Student: The target is a DUF4258 domain-containing protein from Hyphomicrobiales.

Target sequence: MSEPPEIKLVDLAEPWNPAQATERIRSIAKGVYDLAYKRHALKQLDDRSLIMGDLTFLLKNGFVYEPGVSATRPPFWKYQIQCTTPNSKNREVRAVVIPDWKRKGIKVVTVMWADEPVQGG

Starting minibinder: MSKEEIVEKMLESLKKRGVKLSKEEEEDFKLIARAQLEYLKDIASKIEKDRAKDYIISQFVMNFADEPELVALNMEKVVKENIKDIIEFVFSQ

Structure prediction before any mutation:
């Protein structure tokens, strides 16, 4: 007797736990997706001498260590994904993101060094 | 053509349509447009060529939706006017 795959019963309800968020954000980012970004996130990249390639690398390869928190507007949830990136000179970059599994989209709200406190939430 | 040259041409296309921007608004435009070109080039290998124009337009329109109204309203036309240069940049490699 083969066990049924959990995929057909997989709960995609948010908030995702860290392992789910890591896997699912990376999955979206490795395909063609709608990448949206707040202007201040782009300024935060530039202020840190990072480029878009660092952000996309982070979305494809990063890790989420904390469960999601509610975004300002329901039903969306925010996650903090982080890793070192090609231009980060071995410093971890963190992005606060809002994934959309159904639409295959990711909105980037904030970019920061992972060793900085999260600003304003 | 470099991404910087494309961004300047897009800005000129916007100005030809009568959109007036402050210096700060011009720098914001350049920041977003540059980032958009960088993203598209990063994922170019995954973009289906026969849908590339529509996808590129949709990405620019989406990411300029919160910018000043006259910029947002004209972004589709600005991208279409520069689409050949954008596609050449995105798929160069």

All structures and binding outcomes here are predictions, with no measured affinities behind them.

What does Y55F/Q59Y do to the binder?

Tutor: Predicted binding is greatly reduced. In the binder's third helix, Y55 rests against target V32 and hydrogen-bonds to the backbone of target Y33, while Q59 only grazes target Y33, D34 and L35. The variant has no reliable pose. Losing the hydroxyl at 55 or adding bulk at 59 could be responsible.

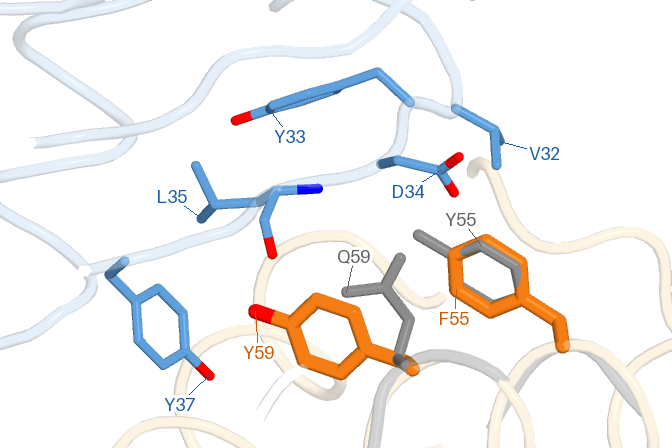
Y55F/Q59Y overlaid on the starting pose near target V32, Y33, D34 and L35, with old side chains gray, new ones orange and target residues blue. Only one of the repeated predictions is pictured each time, with dashes for its possible hydrogen bonds; the text counts only contacts that most of the models share.

Student: The starting design remains our template, then. What about L31S?

Tutor: This substitution is predicted to destabilize the complex severely. L31, in the binder's second helix, lies against target L42 and K43. With serine, no convincing docked arrangement emerges, which suggests that a small polar group cannot replace leucine's hydrophobic surface.

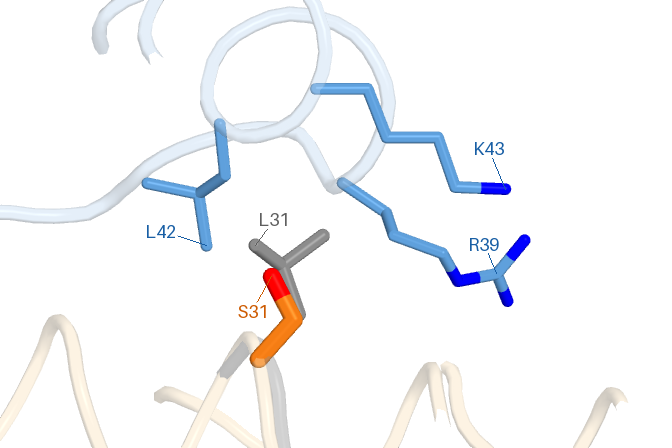
L31S overlaid on the template's pose beside target R39, L42 and K43.

Student: How does Y39L/N63F fare?

Tutor: Predicted binding falls sharply. Binder Y39, in helix 2, nestles among target Y33, L35, M52 and T56 and hydrogen-bonds to the Y33 backbone. Binder N63, in helix 3, hydrogen-bonds to the backbone of target L35 and Y37. Neither new side chain can make such bonds, and the variant's placement is uncertain, so we cannot divide the blame.

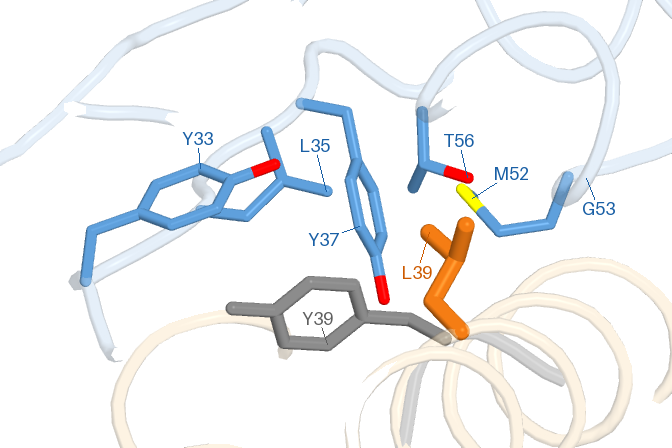
Y39L overlaid on the template's pose among target Y33, L35, M52 and T56.

Student: And E38A/D42E, both in helix 2?

Tutor: Predicted binding is improved, making this the new template. Binder E38 touches target M52 and hydrogen-bonds to its backbone; alanine keeps only the packing. Binder D42 has a hydrogen bond to target T56 and a salt bridge to target K60, whereas glutamate just brushes target G53 and T56. Those losses do not explain a gain. Alanine and glutamate favor helices, which may contribute.

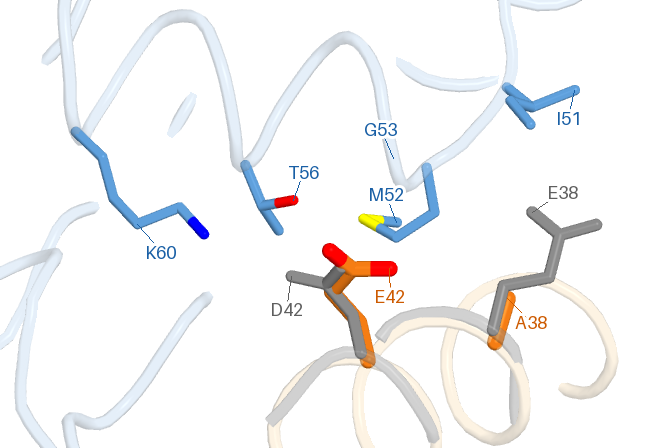
E38A/D42E with target I51, M52, G53, T56 and K60.

Student: What happens with Y39H/E42M?

Tutor: The pair is predicted to destabilize the complex. Methionine at binder 42 gains packing against target M52, G53 and T56, and binder Q59 meets target D34. But histidine at binder 39 loses tyrosine's contact with target T56 and its bond to the target Y33 backbone. The smaller, more polar ring may cost more than methionine adds.

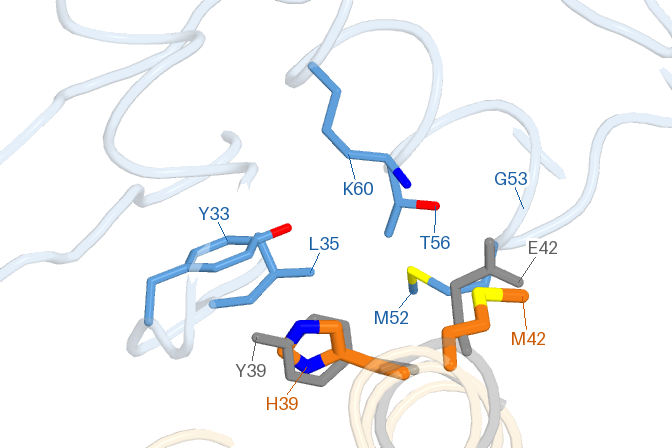
Y39H/E42M with target Y33, L35, M52, G53 and T56.

Student: Next is I32F.

Tutor: There is a large drop in predicted binding. Phenylalanine touches target R39 and L42, as isoleucine does from this spot in helix 2. Nearby, however, binder A35 loses its packing on target Y37, and binder Q36 its backbone hydrogen bond to that residue. The ring probably nudges the helix out of position, and new bonds from binder E42 to target T56 and K60 do not compensate.

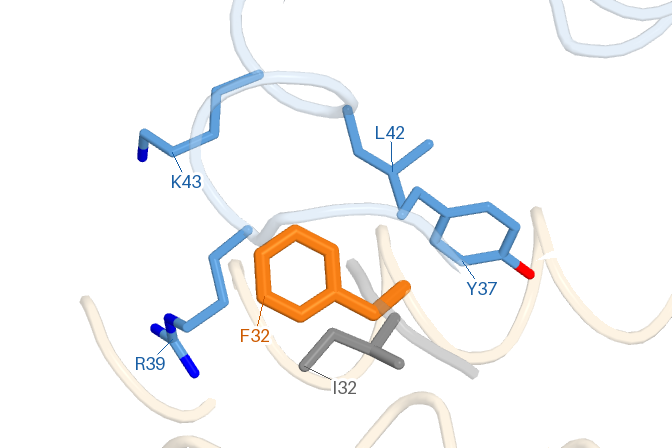
I32F with target Y37, R39, L42 and K43.

Student: What about E67R, in the loop after helix 3?

Tutor: Predicted binding is reduced. Binder E67 forms a salt bridge with target R39, while arginine finds no lasting partner. Replacing an attractive charge with a repulsive one is the likely cause.

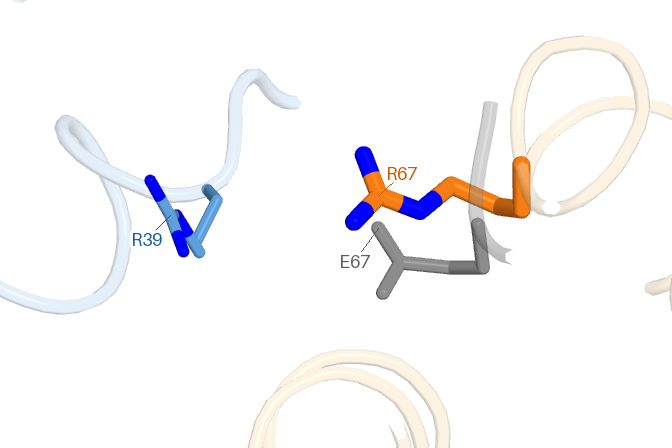
E67R beside target R39.

Student: How does Y55A/N63S do?

Tutor: It is predicted to destabilize the complex strongly. Neither shortened side chain holds on to the target. Binder 55 loses target V32 and the Y33 backbone, and binder 63 loses the backbone of target L35 and Y37. Serine can hydrogen-bond but apparently lacks the reach. A new salt bridge from binder D66 to target K107 does not offset this.

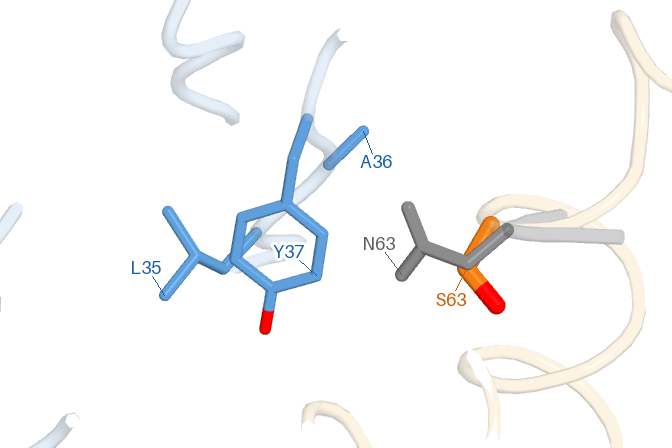
N63S with target L35, A36 and Y37.

Student: And Y39H/N63V?

Tutor: Predicted binding is far below the template's, with no dependable pose. Valine lacks the amide through which binder N63 grips the target's backbone. The earlier variant with histidine at binder 39 suffers less, which points toward valine, although that variant also differs at 42.

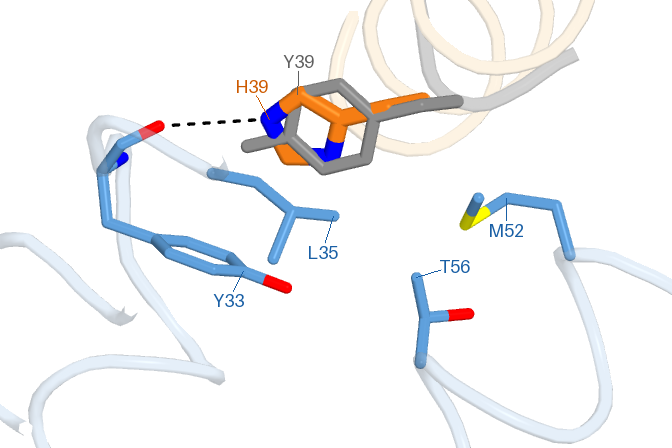
Y39H with target Y33, L35, M52 and T56.

Student: What comes of Q36I/N63M?

Tutor: Again, predicted binding is much reduced. Binder Q36, in helix 2, and N63 both hydrogen-bond to target Y37. With hydrophobic replacements, the binder cannot be placed with confidence. A strand's exposed backbone groups generally need polar partners when buried, and these side chains offer none.

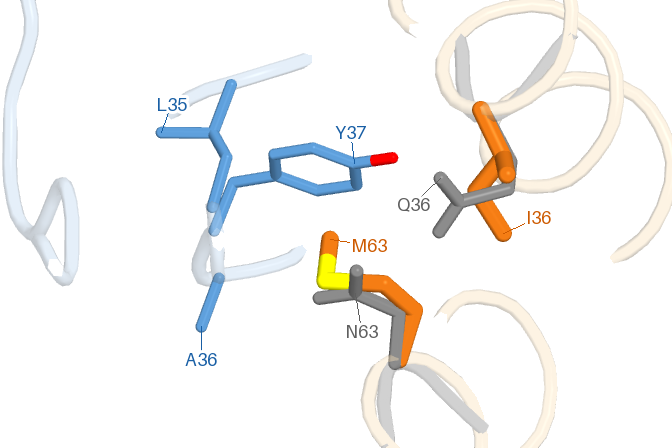
Q36I/N63M overlaid on the template's pose beside target L35, A36 and Y37.

Student: What about I32R/A38L?

Tutor: That is predicted to destabilize the complex greatly, and the docking is unresolved. In the template, binder I32 lies against target R39 and L42, and binder A38 against target M52. Arginine may be repelled by R39, or leucine may crowd M52.

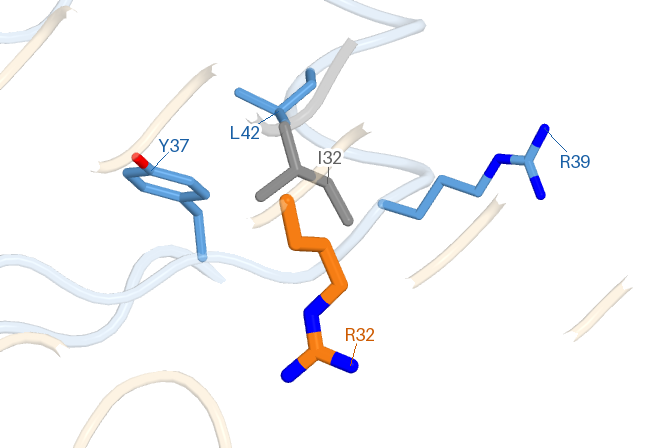
I32R with target Y37, R39 and L42.

Student: How about N63K/E67K?

Tutor: Predicted binding drops steeply, leaving no trustworthy pose. Lysine cannot both donate and accept hydrogen bonds as binder N63 does, and at binder 67 it replaces the acid that pairs with target R39. Both changes plausibly hurt.

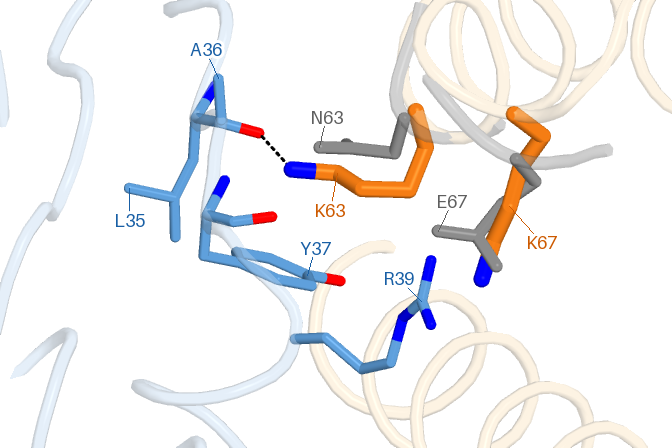
N63K/E67K with target L35, A36, Y37 and R39.

Student: What is the result for I32A/D66S?

Tutor: Predicted binding is reduced. Alanine at binder 32 still touches target R39 but no longer reaches target L42, and binder D28 loses its salt bridge to R39. Binder loop position 66 has no persistent contact before or after. That makes the smaller side chain at 32 the likelier cause, though it is not isolated.

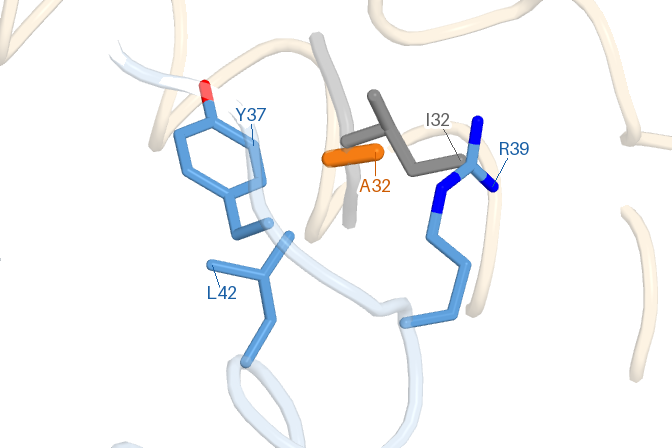
I32A with target Y37, R39 and L42.

Student: And L31M/M62F?

Tutor: Together they are predicted to destabilize the complex markedly. Methionine at binder 31 keeps leucine's partners, target L42 and K43. Phenylalanine at binder 62, in helix 3, keeps target D34 and A36 and also reaches target R103. Yet binder D28 loses its salt bridge to target K43, and binder Q36 its backbone bond to target Y37. The new shapes may disturb how the helices sit.

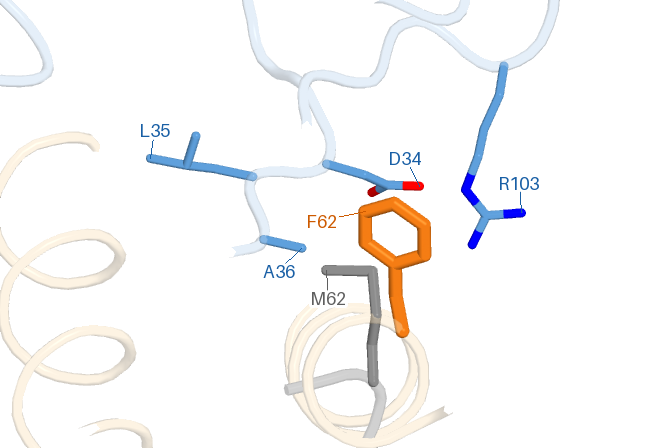
M62F with target D34, L35, A36 and R103.

Student: What does A38E/Q59A do?

Tutor: It lowers predicted binding. Glutamate at binder 38 makes only glancing contact with target M52, where alanine packs against it. In this template, binder Q59 hydrogen-bonds to the backbone of target L35, which alanine's side chain cannot do. Binder Q36 picks up a bond to that backbone but loses its own backbone bond to target Y37. Either substitution could account for the decline.

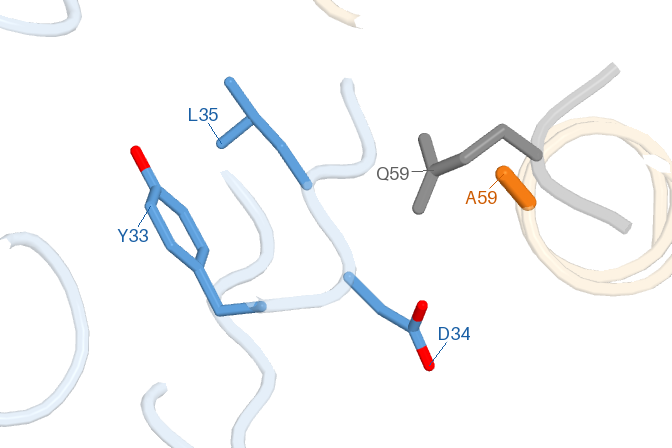
Q59A with target Y33, D34 and L35.

Student: How does Y39F/E42Y compare?

Tutor: This pair is predicted to stabilize the complex and becomes the template. Phenylalanine at binder 39 gives up the hydrogen bond to target Y33 but retains the packing on target Y33, L35, M52 and T56. Tyrosine at binder 42 settles against target G53, which glutamate hardly reaches. Glycine leaves room for a ring, so better surface coverage may help, but neither substitution can be credited separately.

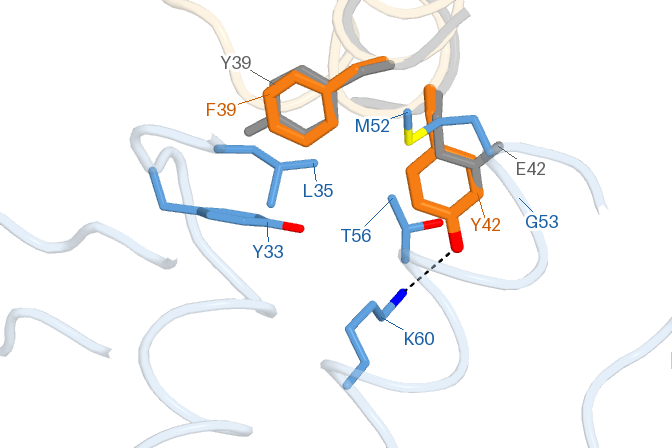
Y39F/E42Y with target Y33, L35, M52, G53 and T56.

Student: What about Q36E?

Tutor: Predicted binding is improved, and we carry this substitution forward too. Glutamate preserves glutamine's backbone and side-chain hydrogen bonds to target Y37, and binder Y55 now also packs against target Y33. The contacts at 36 do not explain the gain. A charged acceptor may bond better, or suit the nearby target K38 and R39.

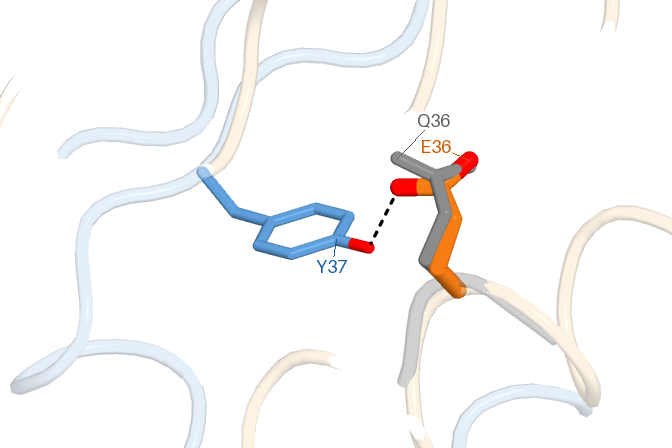
Q36E beside target Y37.

Student: And M62Y?

Tutor: Predicted binding is greatly reduced. Tyrosine keeps methionine's contacts with target D34, L35 and A36 and extends to target R103 and G105, while binder Y55 loses its packing on target Y33. Touching more residues does not guarantee a better fit. Together with the phenylalanine variant, this suggests that a rigid ring suits the site less well than flexible methionine.

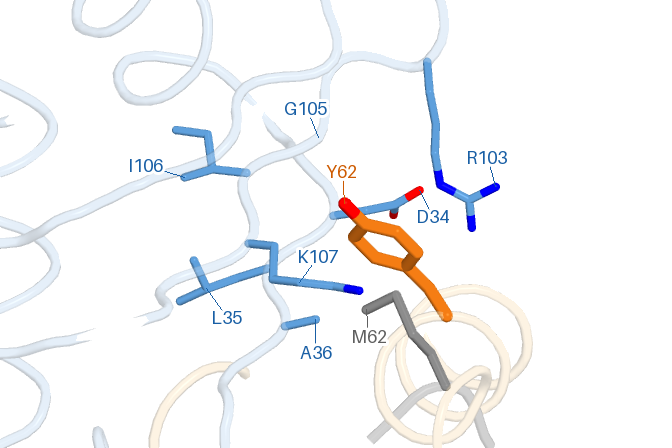
M62Y with target D34, L35, A36, R103 and G105.

Student: What happens with E36H/I43S?

Tutor: It is predicted to destabilize the complex severely. Histidine at binder 36 still hydrogen-bonds to target Y37, but the backbone bond disappears. Binder I43, in helix 2, only skims target Y33, and serine loses even that. Binder K46 shifts its backbone bonding from target K30 to A29 and G31, and binder Y55 stops packing on target Y33. Helix 2 seems to shift, though either substitution might cause that.

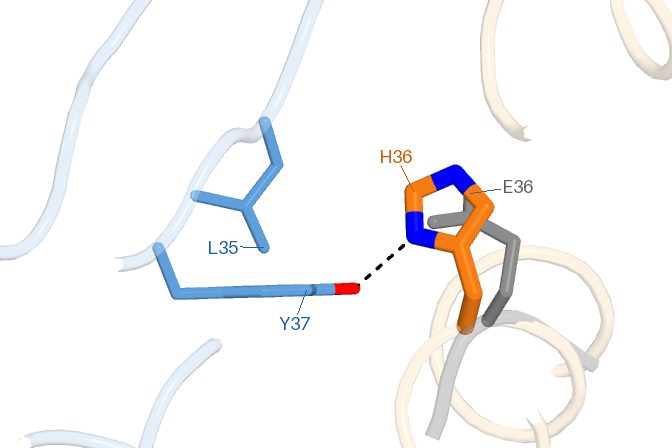
E36H with target L35 and Y37.

Student: Which design comes out best overall?

Tutor: The one carrying Q36E/E38A/Y39F/D42Y relative to the start. Its predicted binding is far better, and its interface is modelled with confidence.

Final sequence: MSKEEIVEKMLESLKKRGVKLSKEEEEDFKLIARAELAFLKYIASKIEKDRAKDYIISQFVMNFADEPELVALNMEKVVKENIKDIIEFVFSQ

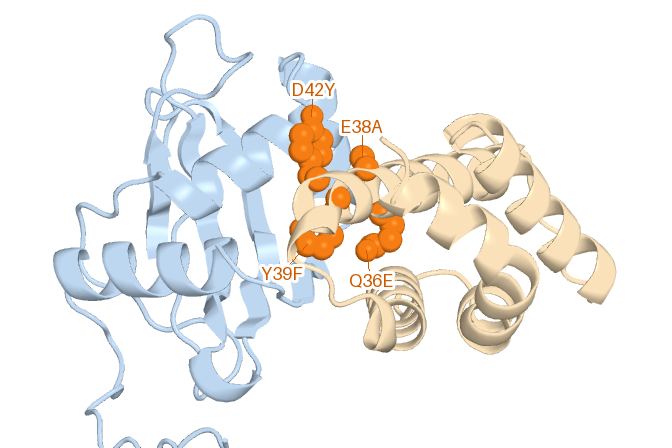
The final complex, with the target pale blue, the binder pale orange and side chains that differ from the start as orange spheres.

Student: So what does this target want from a binder?

Tutor: The predictions favor polar partners along the target's Y33 to Y37 stretch. Binder Y55, Q59 and N63 hydrogen-bond to its backbone, and position 36 bonds to Y37, with glutamate preferred over glutamine. Every variant replacing N63 fares much worse, although each carries another substitution.

They also favor well-fitted hydrophobic packing: binder L31 and A35 against target L42, I32 against target R39, a small A38 beside target M52, and flexible M62 over target D34 to A36. Binder F39, among target Y33, L35, M52 and T56, works in combination with Y42 over target G53. At the edges, the acidic binder residues D28 and E67 pair with target R39, and D28 also with target K43.

The changes they disfavor are bulky rings at binder 32 or 62, a small polar residue at 31, positive charge facing target R39, and removal of the side chains that hydrogen-bond to the target's strand.